How does a protein grip a surface that is greasy in one place and charged right beside it? That is the problem posed by this site on a YbeD family protein from Thiofilum. Its strands display valine, leucine, tyrosine and tryptophan, while the neighbouring helical face carries a mix of acidic and basic side chains. A binder has to cover the first kind of surface without stranding the charges of the second.

The target sequence is: MSTQPQIEYPYTMQIKVVGYASPVFEQQVEAVASKHSSAIQPGTDLRQHQSRTGKYRSLSFSFNAQSREHLDALYRDLEACDQVVWLL

Our starting binder is a nanobody: QVQLQESGGGLVQAGDSLRLSCAASGRTSSIIRMGWFRQAPGKEREFVAASGDTNEITDSVKGRFTISRNNAKNTVYLQMNSLKPEDTAVYYCVARVRIPYEDDDGYSFENYWGQGTQVTVSS

Backbone model:
């Protein structure tokens, strides 16, 4: 029998996403983040760290996960974005 | 549930080549992609390459590095040609894993990381 994860919810964590450096990527991540958290406002709560060459971009935001299911739902939606290369 | 074993790092001269290998074991059928990140001293970890439905490679190494995968061996490779001092970093293998819930249709995703292998390129 597997043990329960050691994370106690609610749990605040940083979500970091690598994707293409495009407005579509940012829009996709903002939409997903806002869908799963009322505390995230588009345009002000994502932090960008653009790569030196400009082809890829990292976006990050703070996420207050209320449960494993809440976190997994966020991850599934981010993973489905076609502009996402790697979800950290 | 997934273990990664990296190899192939070392100290080389500018212009040299290295081939990094990363072998996955455990529940490898759950792996949806494998890739490489690197971290230079004093810098944040950065994306290098991914091998999944498509291959992705960051611009700073495009044309010099190539990612490939041997699915039968659950192994991903990073061929690194024309190495430059700015390629000096710890290189991390990573696997993205899809984990079904035991008792319903849901699933989660996780990253499994190797311990990293040092690549040092002297001028």
């Amino acid at each position: 029998m597997s043990t329960q994860p050691q994370i106690e919810y609610p749990y605040t964590m940083q979500i970091k996403v690598v994707g293409y450096a495009s407005p579509v990527f940012e829009q996709q991540v903002e939409a997903v983040a806002s869908k799963h958290s009322s505390a995230i406002q588009p345009g002000t709560d994502l932090r960008q760290h653009q790569s030196r060459t400009g082809k890829y971009r990292s976006l990050s935001f703070s996420f207050n996960a209320q449960s494993r299911e809440h976190l997994d739902a966020l991850y599934r939606d981010l993973e489905a974005c076609d502009q996402v290369v790697w979800l950290l | 549930q997934v273990q990664l074993q990296e190899s192939g790092g070392g100290l080389v001269q500018a212009g040299d080549s290295l081939r990094l290998s990363c072998a996955a074991s455990g529940r490898t059928s759950s792996i949806i992609r494998m890739g490489w990140f690197r971290q230079a001293p004093g810098k944040e970890r950065e994306f290098v390459a991914a091998s999944g439905d498509t291959n992705e490679i960051t611009d700073s190494v495009k044309g010099r590095f190539t990612i490939s995968r041997n699915n039968a061996k659950n192994t991903v490779y990073l061929q690194m040609n024309s190495l430059k001092p700015e390629d000096t970093a710890v290189y991390y293998c990573v696997a993205r894993v899809r984990i079904p819930y035991e008792d319903d249709d849901g699933y989660s995703f996780e990253n499994y990381w190797g311990q990293g292998t040092q690549v040092t390129v002297s001028s």

Residues are numbered sequentially along each chain, not by an antibody scheme. Every structure and every effect on binding here is a computed estimate, presumably reasonable but never measured.

At the outset, the nanobody's Arg33, Phe37, Ala50, Val94, Arg96 and Asn111 gather around the target's Trp86. CDR2 lies against the target's Tyr20 and Tyr56, and CDR3 reaches over to the helical face. We compare each mutant with the working design, the best one so far.

Does the Asn111Trp mutant gain or lose predicted affinity? It loses a great deal. The binder's Asn111, in CDR3, hydrogen bonds to the target's Trp86 and to the backbone of Leu87. With tryptophan there, no reliable bound arrangement emerges, so we have no new contacts to read. A bulky indole probably cannot reproduce the bonds of a small amide.

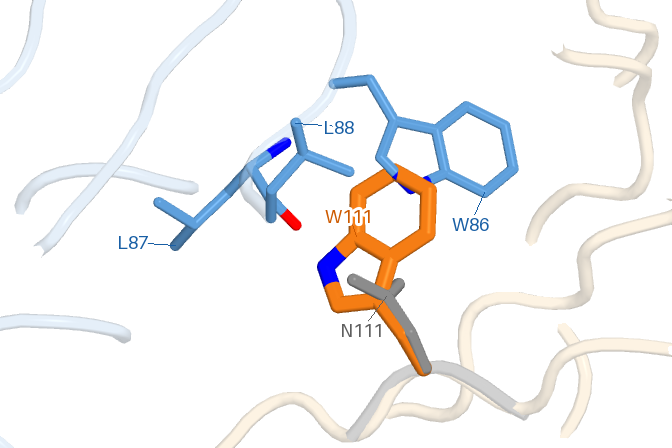
Asn111Trp is overlaid on the earlier pose near the target's Trp86, Leu87 and Leu88, with the old side chain gray, the new one orange and the target's residues blue. These views use one predicted model apiece and draw its polar contacts as dashes; the discussion ignores those that don't recur across predictions.

Is Arg33Tyr tolerated without loss of predicted affinity? No, the loss is large. In CDR1, Arg33 forms a salt bridge with the target's Glu79 while lying against Trp86, and the tyrosine mutant cannot be placed with confidence. A ring might pack on tryptophan, but it offers Glu79 no positive charge, which may be what matters.

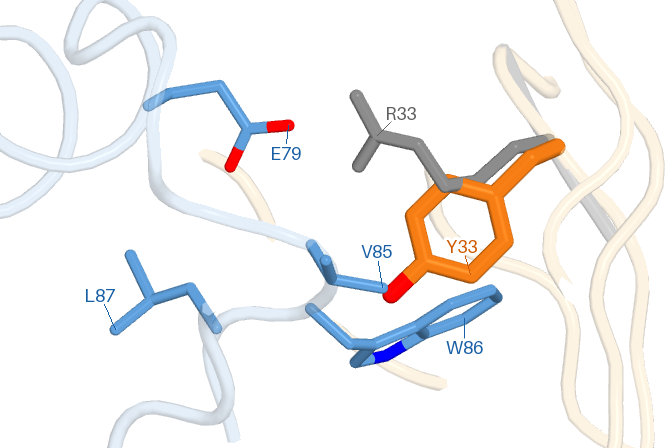
Arg33Tyr is overlaid on the earlier pose beside the target's Glu79, Val85, Trp86 and Leu87.

Should we expect Val94Met to leave binding intact, or change it? Change it, and much for the worse in the prediction. Val94, at the base of CDR3, rests on the target's Trp86, whereas methionine yields no dependable complex. Both are hydrophobic, so the likely issue is shape: a long, flexible chain replaces a compact, branched one.

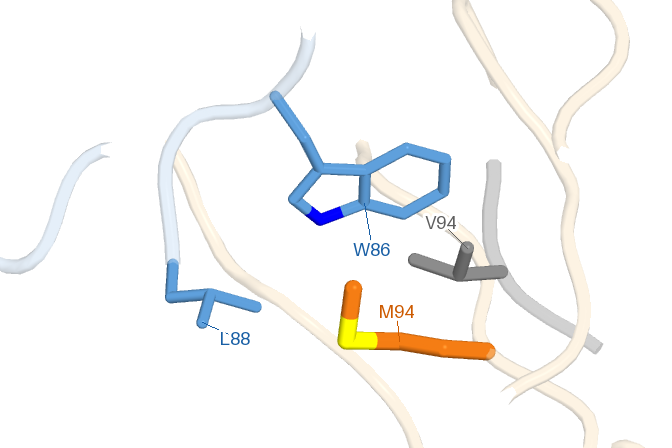
Val94Met is shown with the target's Trp86 and Leu88.

What's the verdict on Glu56His + Asp104Thr? Favourable: predicted binding improves. In CDR2, the binder's Glu56 packs against the target's Tyr20, Tyr56 and Val85 and hydrogen bonds to both tyrosines. Histidine keeps the packing and the bond to Tyr56, although the neighbouring binder residue Ile57 loses its backbone bond to that tyrosine. Position 104, in CDR3, has no lasting contact before or after.

A polar ring may suit this aromatic patch better than a carboxylate, but the edits arrive together and each removes a negative charge, so neither can claim the credit. Both enter the working design.

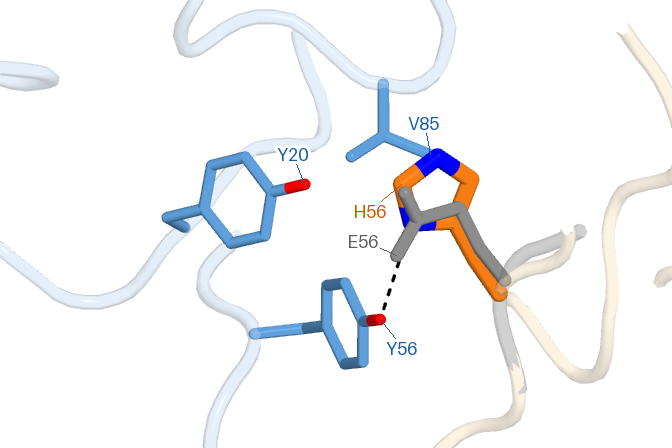
The binder's Glu56His edit is shown with the target's Tyr20, Tyr56 and Val85.

Does Arg96Phe raise or lower predicted affinity? It raises it. Arg96, in CDR3, makes a salt bridge with the target's Glu79, packs on Trp86 and Leu87, and hydrogen bonds to the Leu87 backbone. Phenylalanine gives up the polar bonds but lies against all of these residues. The binder's Phe109 also gains contact with the target's Tyr75, and its Asn111 with Leu88.

Why might a salt bridge be expendable? The binder's Arg33 still pairs with Glu79, so a ring that extends the hydrophobic packing may be worth more than another charge. Phe96 joins the working design.

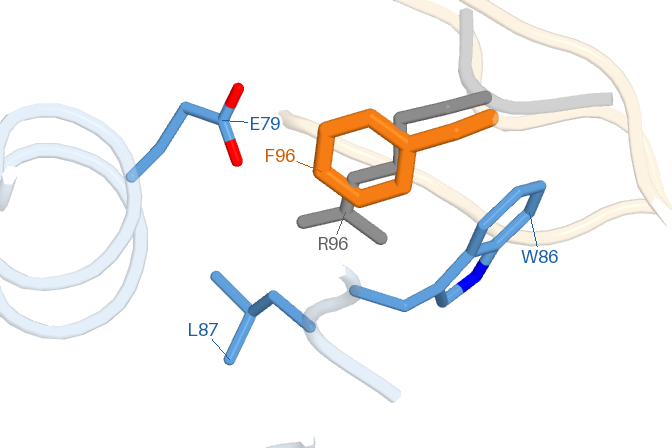
Arg96Phe is shown with the target's Glu79, Trp86 and Leu87.

Can the working design take Asn111Asp without losing predicted affinity? No, it falls sharply, and no trustworthy pose remains. Asn111 has been bonding to the target's Trp86 and Leu87 backbone and touching Leu88. Aspartate is nearly the same size, but it cannot donate a hydrogen bond and brings a charge into greasy surroundings. Taken with the tryptophan mutant, this suggests a need for a small, neutral amide.

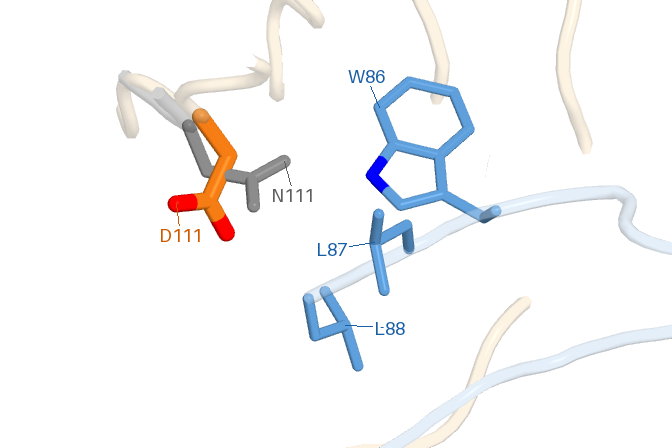
Asn111Asp is overlaid on the earlier pose near the target's Trp86, Leu87 and Leu88.

Do we expect Asp59Trp to change binding? Yes, the prediction is for weaker binding. In the working design, Asp59 of CDR2 sits against Gly54 and Lys55 in a target loop and hydrogen bonds to the Lys55 backbone. Tryptophan only grazes Thr53, Gly54 and Lys55. It seems to surrender a polar anchor without finding a surface to bury itself against.

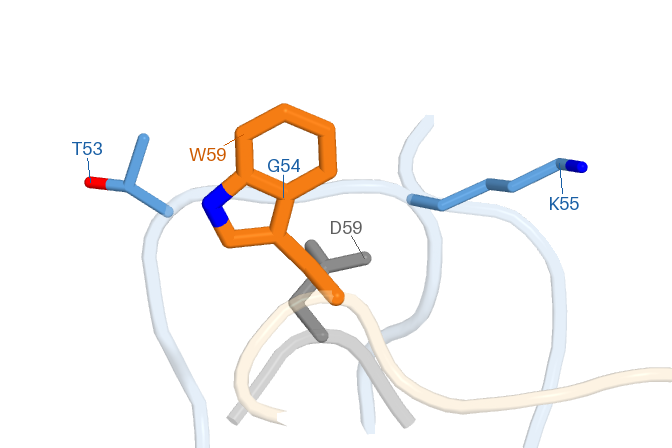
Asp59Trp is shown with the target's Thr53, Gly54 and Lys55.

How should we judge Arg33Gln + Tyr107His? Unfavourably, with weaker predicted binding. The binder's Gln33 stays on the target's Trp86 and bonds to the Val85 backbone, but the salt bridge to Glu79 is gone. In CDR3, His107 keeps the tyrosine's packing and backbone hydrogen bond with the target's Arg76. Farther off, the binder's Glu44 loses its salt bridge to Lys16, and its Lys43 approaches the target's like-charged Arg52. Losing Arg33 is a plausible cause, given the Arg33Tyr result, though this pair cannot isolate it.

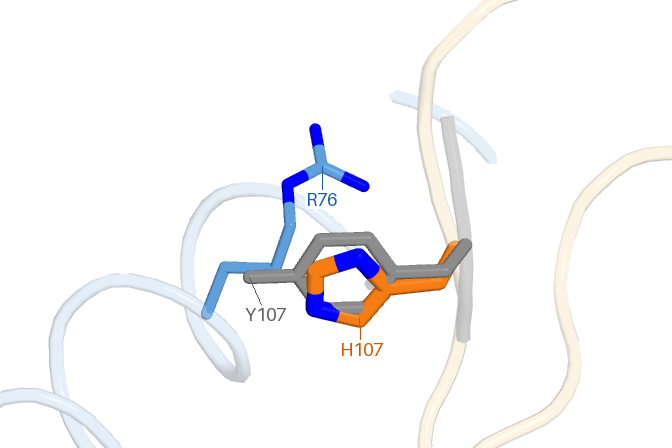
Tyr107His is shown with the target's Arg76.

Is predicted affinity gained or lost with Asp59Tyr + Phe109Ile? It is lost, by a wide margin. The binder's Tyr59 touches the target's Lys55 but gives up the backbone bond and the contact with Gly54. In CDR3, Phe109 spans the target's Tyr75, Arg76 and Glu79, and the smaller isoleucine no longer reaches Arg76.

The target's Glu79 also changes partners, leaving the binder's Arg33 for Arg98 and Tyr107, while the binder's His56 slips off Tyr20. The new bonds apparently do not compensate, and either edit could be responsible.

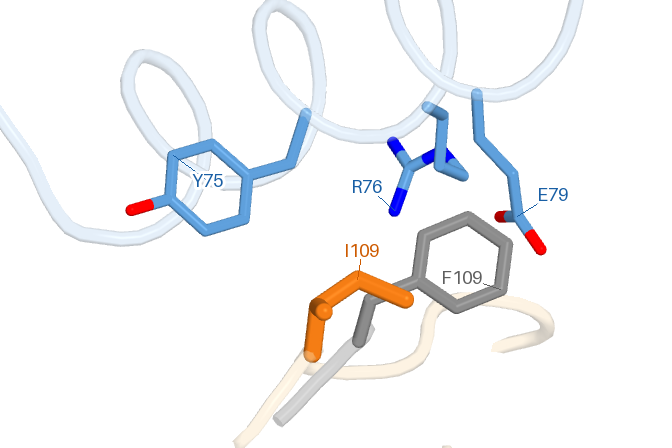
Phe109Ile is shown with the target's Tyr75, Arg76 and Glu79.

Is Arg33Tyr + Phe96Val tolerated in the prediction? No, computed affinity drops steeply, and the complex has no convincing pose. These edits remove Arg33's salt bridge and Phe96's ring from the same patch, around the target's Glu79 and Trp86. Arg33Tyr is already damaging alone in the starting design, so we learn little about valine at 96.

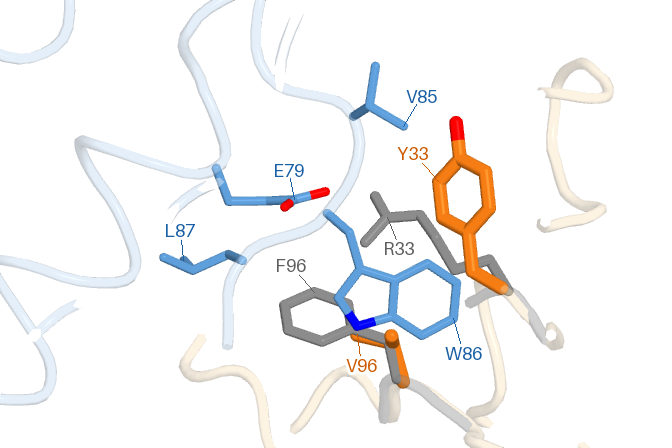
Phe96Val + Arg33Tyr is overlaid on the earlier pose beside the target's Glu79, Val85, Trp86 and Leu87.

Should Asp59Pro + Glu110Met leave predicted binding as it is? No, it weakens. The binder's Pro59 packs against the target's Lys55 and Tyr56 but lacks aspartate's hydrogen bond. In CDR3, Glu110 has a salt bridge with the target's Arg68, whereas methionine finds no steady partner. The binder's Ser108 picks up a bond to the target's Asp72, apparently too little in return. Each edit removes an acid near a basic target residue, so both are suspects.

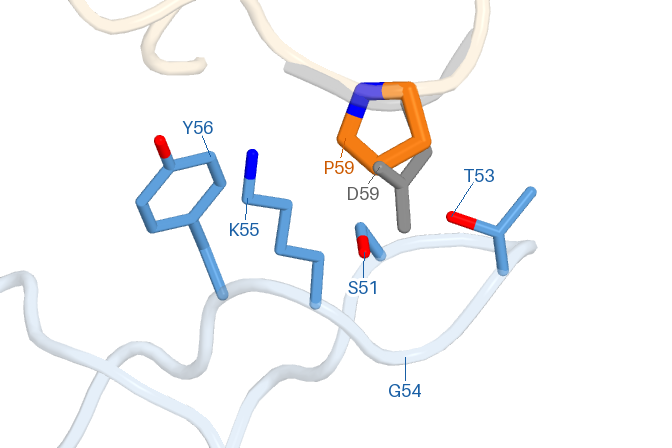
Asp59Pro is shown with the target's loop around Thr53, Gly54, Lys55 and Tyr56.

What's the verdict on Val94Ala + Ser108Asn? Strongly unfavourable, with much weaker predicted binding. The binder's Ala94 still touches the target's Trp86, though with less side chain to offer. In CDR3, Ser108 hydrogen bonds to the target's Arg68, while asparagine instead rests against Asp72. Looser packing and a lost bond could both contribute, but these modest contact changes do not fully explain so large a drop.

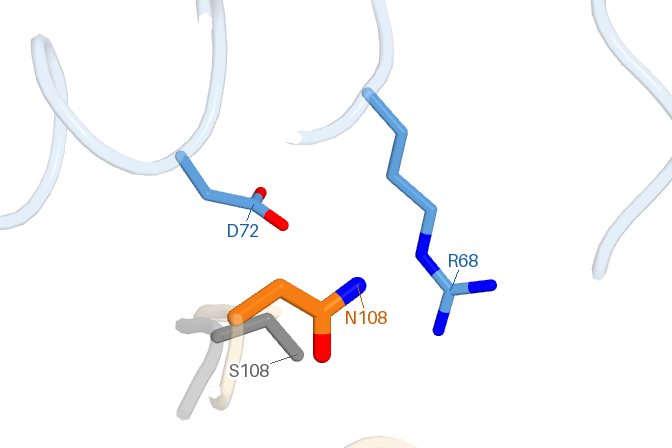
Ser108Asn is shown with the target's Arg68 and Asp72.

Does the Tyr107Phe mutant gain or lose affinity? Neither, as predicted affinity is about the same. Like tyrosine, the binder's Phe107 packs on the target's Arg76 and bonds to it through the backbone, which suggests that the hydroxyl is dispensable. The binder's Glu44 gains contact with the target's His49, to no evident benefit. The working design keeps Tyr107.

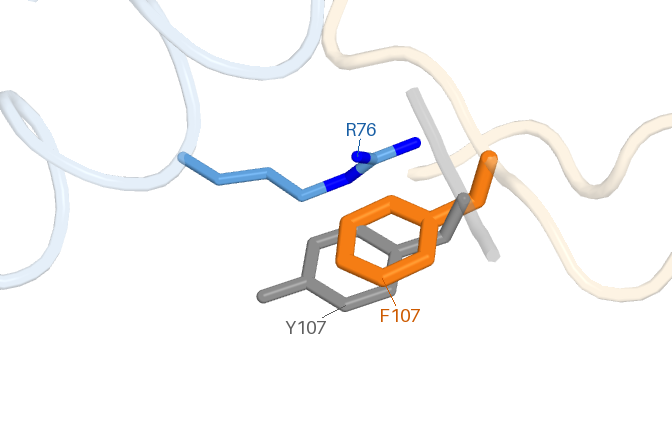
Tyr107Phe is shown with the target's Arg76.

Is His56Trp accepted without loss of predicted affinity? No, affinity is lost. The binder's Trp56 covers the same target residues, Tyr20, Tyr56 and Val85, but its hydrogen bond goes to Tyr20 instead of Tyr56. Elsewhere the binder's Glu44 parts from Lys16 and its Phe96 from Glu79, while its Tyr101 gains a bond to Glu69. Perhaps the larger ring fits only by unsettling the rest of the interface.

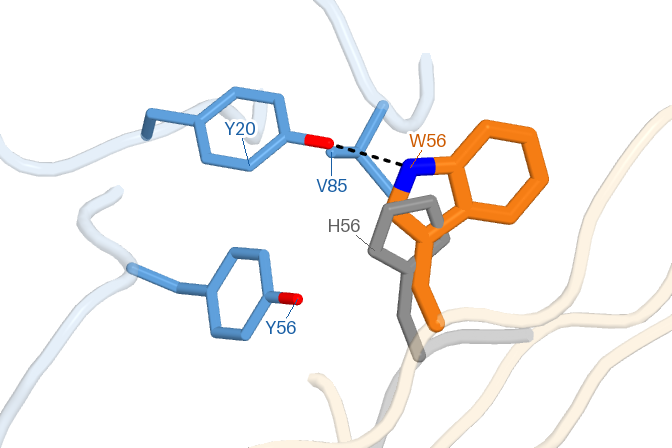
The binder's His56Trp edit is shown with the target's Tyr20, Tyr56 and Val85.

Would we expect Ala95Pro to preserve binding or alter it? Alter it, with a large predicted loss. Ala95, in CDR3, only brushes the target's Trp86, and proline makes no steady contact. Yet the whole pose moves, and the binder's Phe47 comes away from the target's Val85. Proline restricts the backbone and lacks an amide hydrogen, so it probably distorts the stretch that positions the binder's Val94 and Phe96.

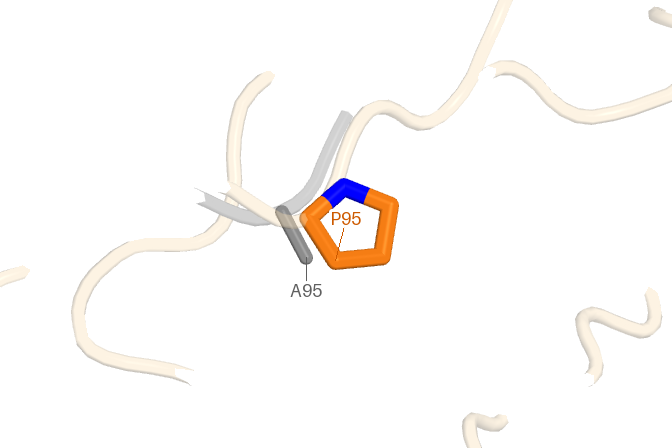
Ala95Pro is shown with no target residue near enough to draw.

And the verdict on His56Phe + Phe96Arg? Unfavourable, with far weaker predicted binding. The binder's Phe56 keeps the packing on the target's Tyr20, Tyr56 and Val85 but cannot make histidine's hydrogen bond. Arg96 recovers its salt bridge to the target's Glu79 and its bond to the Leu87 backbone, and still touches Trp86, but no longer packs on Leu87. The binder's Asn111 loses Leu88, and its Glu44 loses Lys16. Reversing a helpful edit probably accounts for some of the loss, while the share due to Phe56 is unknown.

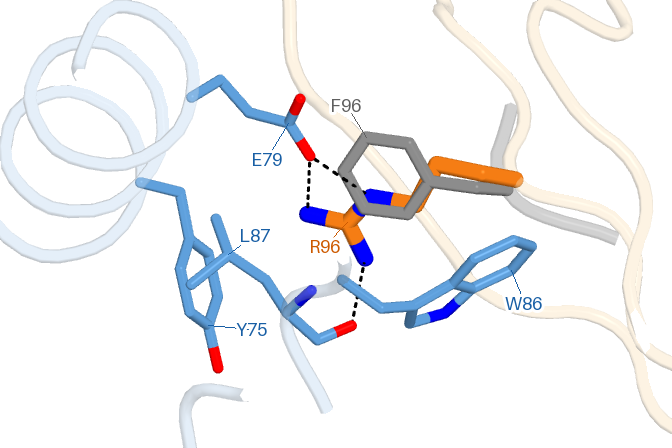
Phe96Arg is shown with the target's Tyr75, Glu79, Trp86 and Leu87.

The best design overall therefore carries Glu56His + Arg96Phe + Asp104Thr. It has a confidently modelled interface and is predicted to bind far better than the start.

Its sequence is: QVQLQESGGGLVQAGDSLRLSCAASGRTSSIIRMGWFRQAPGKEREFVAASGDTNHITDSVKGRFTISRNNAKNTVYLQMNSLKPEDTAVYYCVAFVRIPYEDTDGYSFENYWGQGTQVTVSS

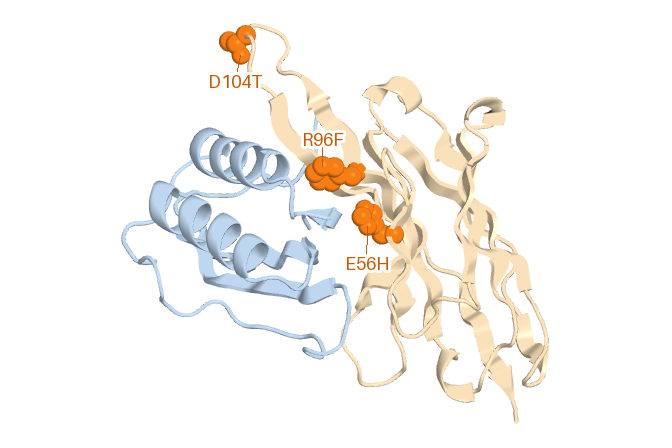
The whole final complex is shown with the target pale blue, the binder pale orange and the side chains that differ from the start as orange spheres.

So what does this target want from a binder? The predictions favour a close fit around its Trp86, Leu87 and Leu88: a compact valine at binder position 94, phenylalanine at 96 and a neutral amide at 111, with the framework's Phe37 and Trp113 alongside. They also favour arginine at 33 to pair with the target's Glu79.

Toward the edges, the favoured design has a modest, hydrogen-bonding ring at binder position 56 against the target's tyrosines, and aspartate at 59 beside its Lys55. On the helical face, either tyrosine or phenylalanine serves at binder position 107. Keeping the binder's Ser108, Phe109 and Glu110 looks prudent, although they change only in paired edits.

The predictions argue against extra bulk at binder positions 56, 59, 94 and 111, an acid at 111, proline at 95, and giving up the positive charge at 33. They favour hydrophobic packing where it fits, provided the target's nearby charges and backbone keep a partner.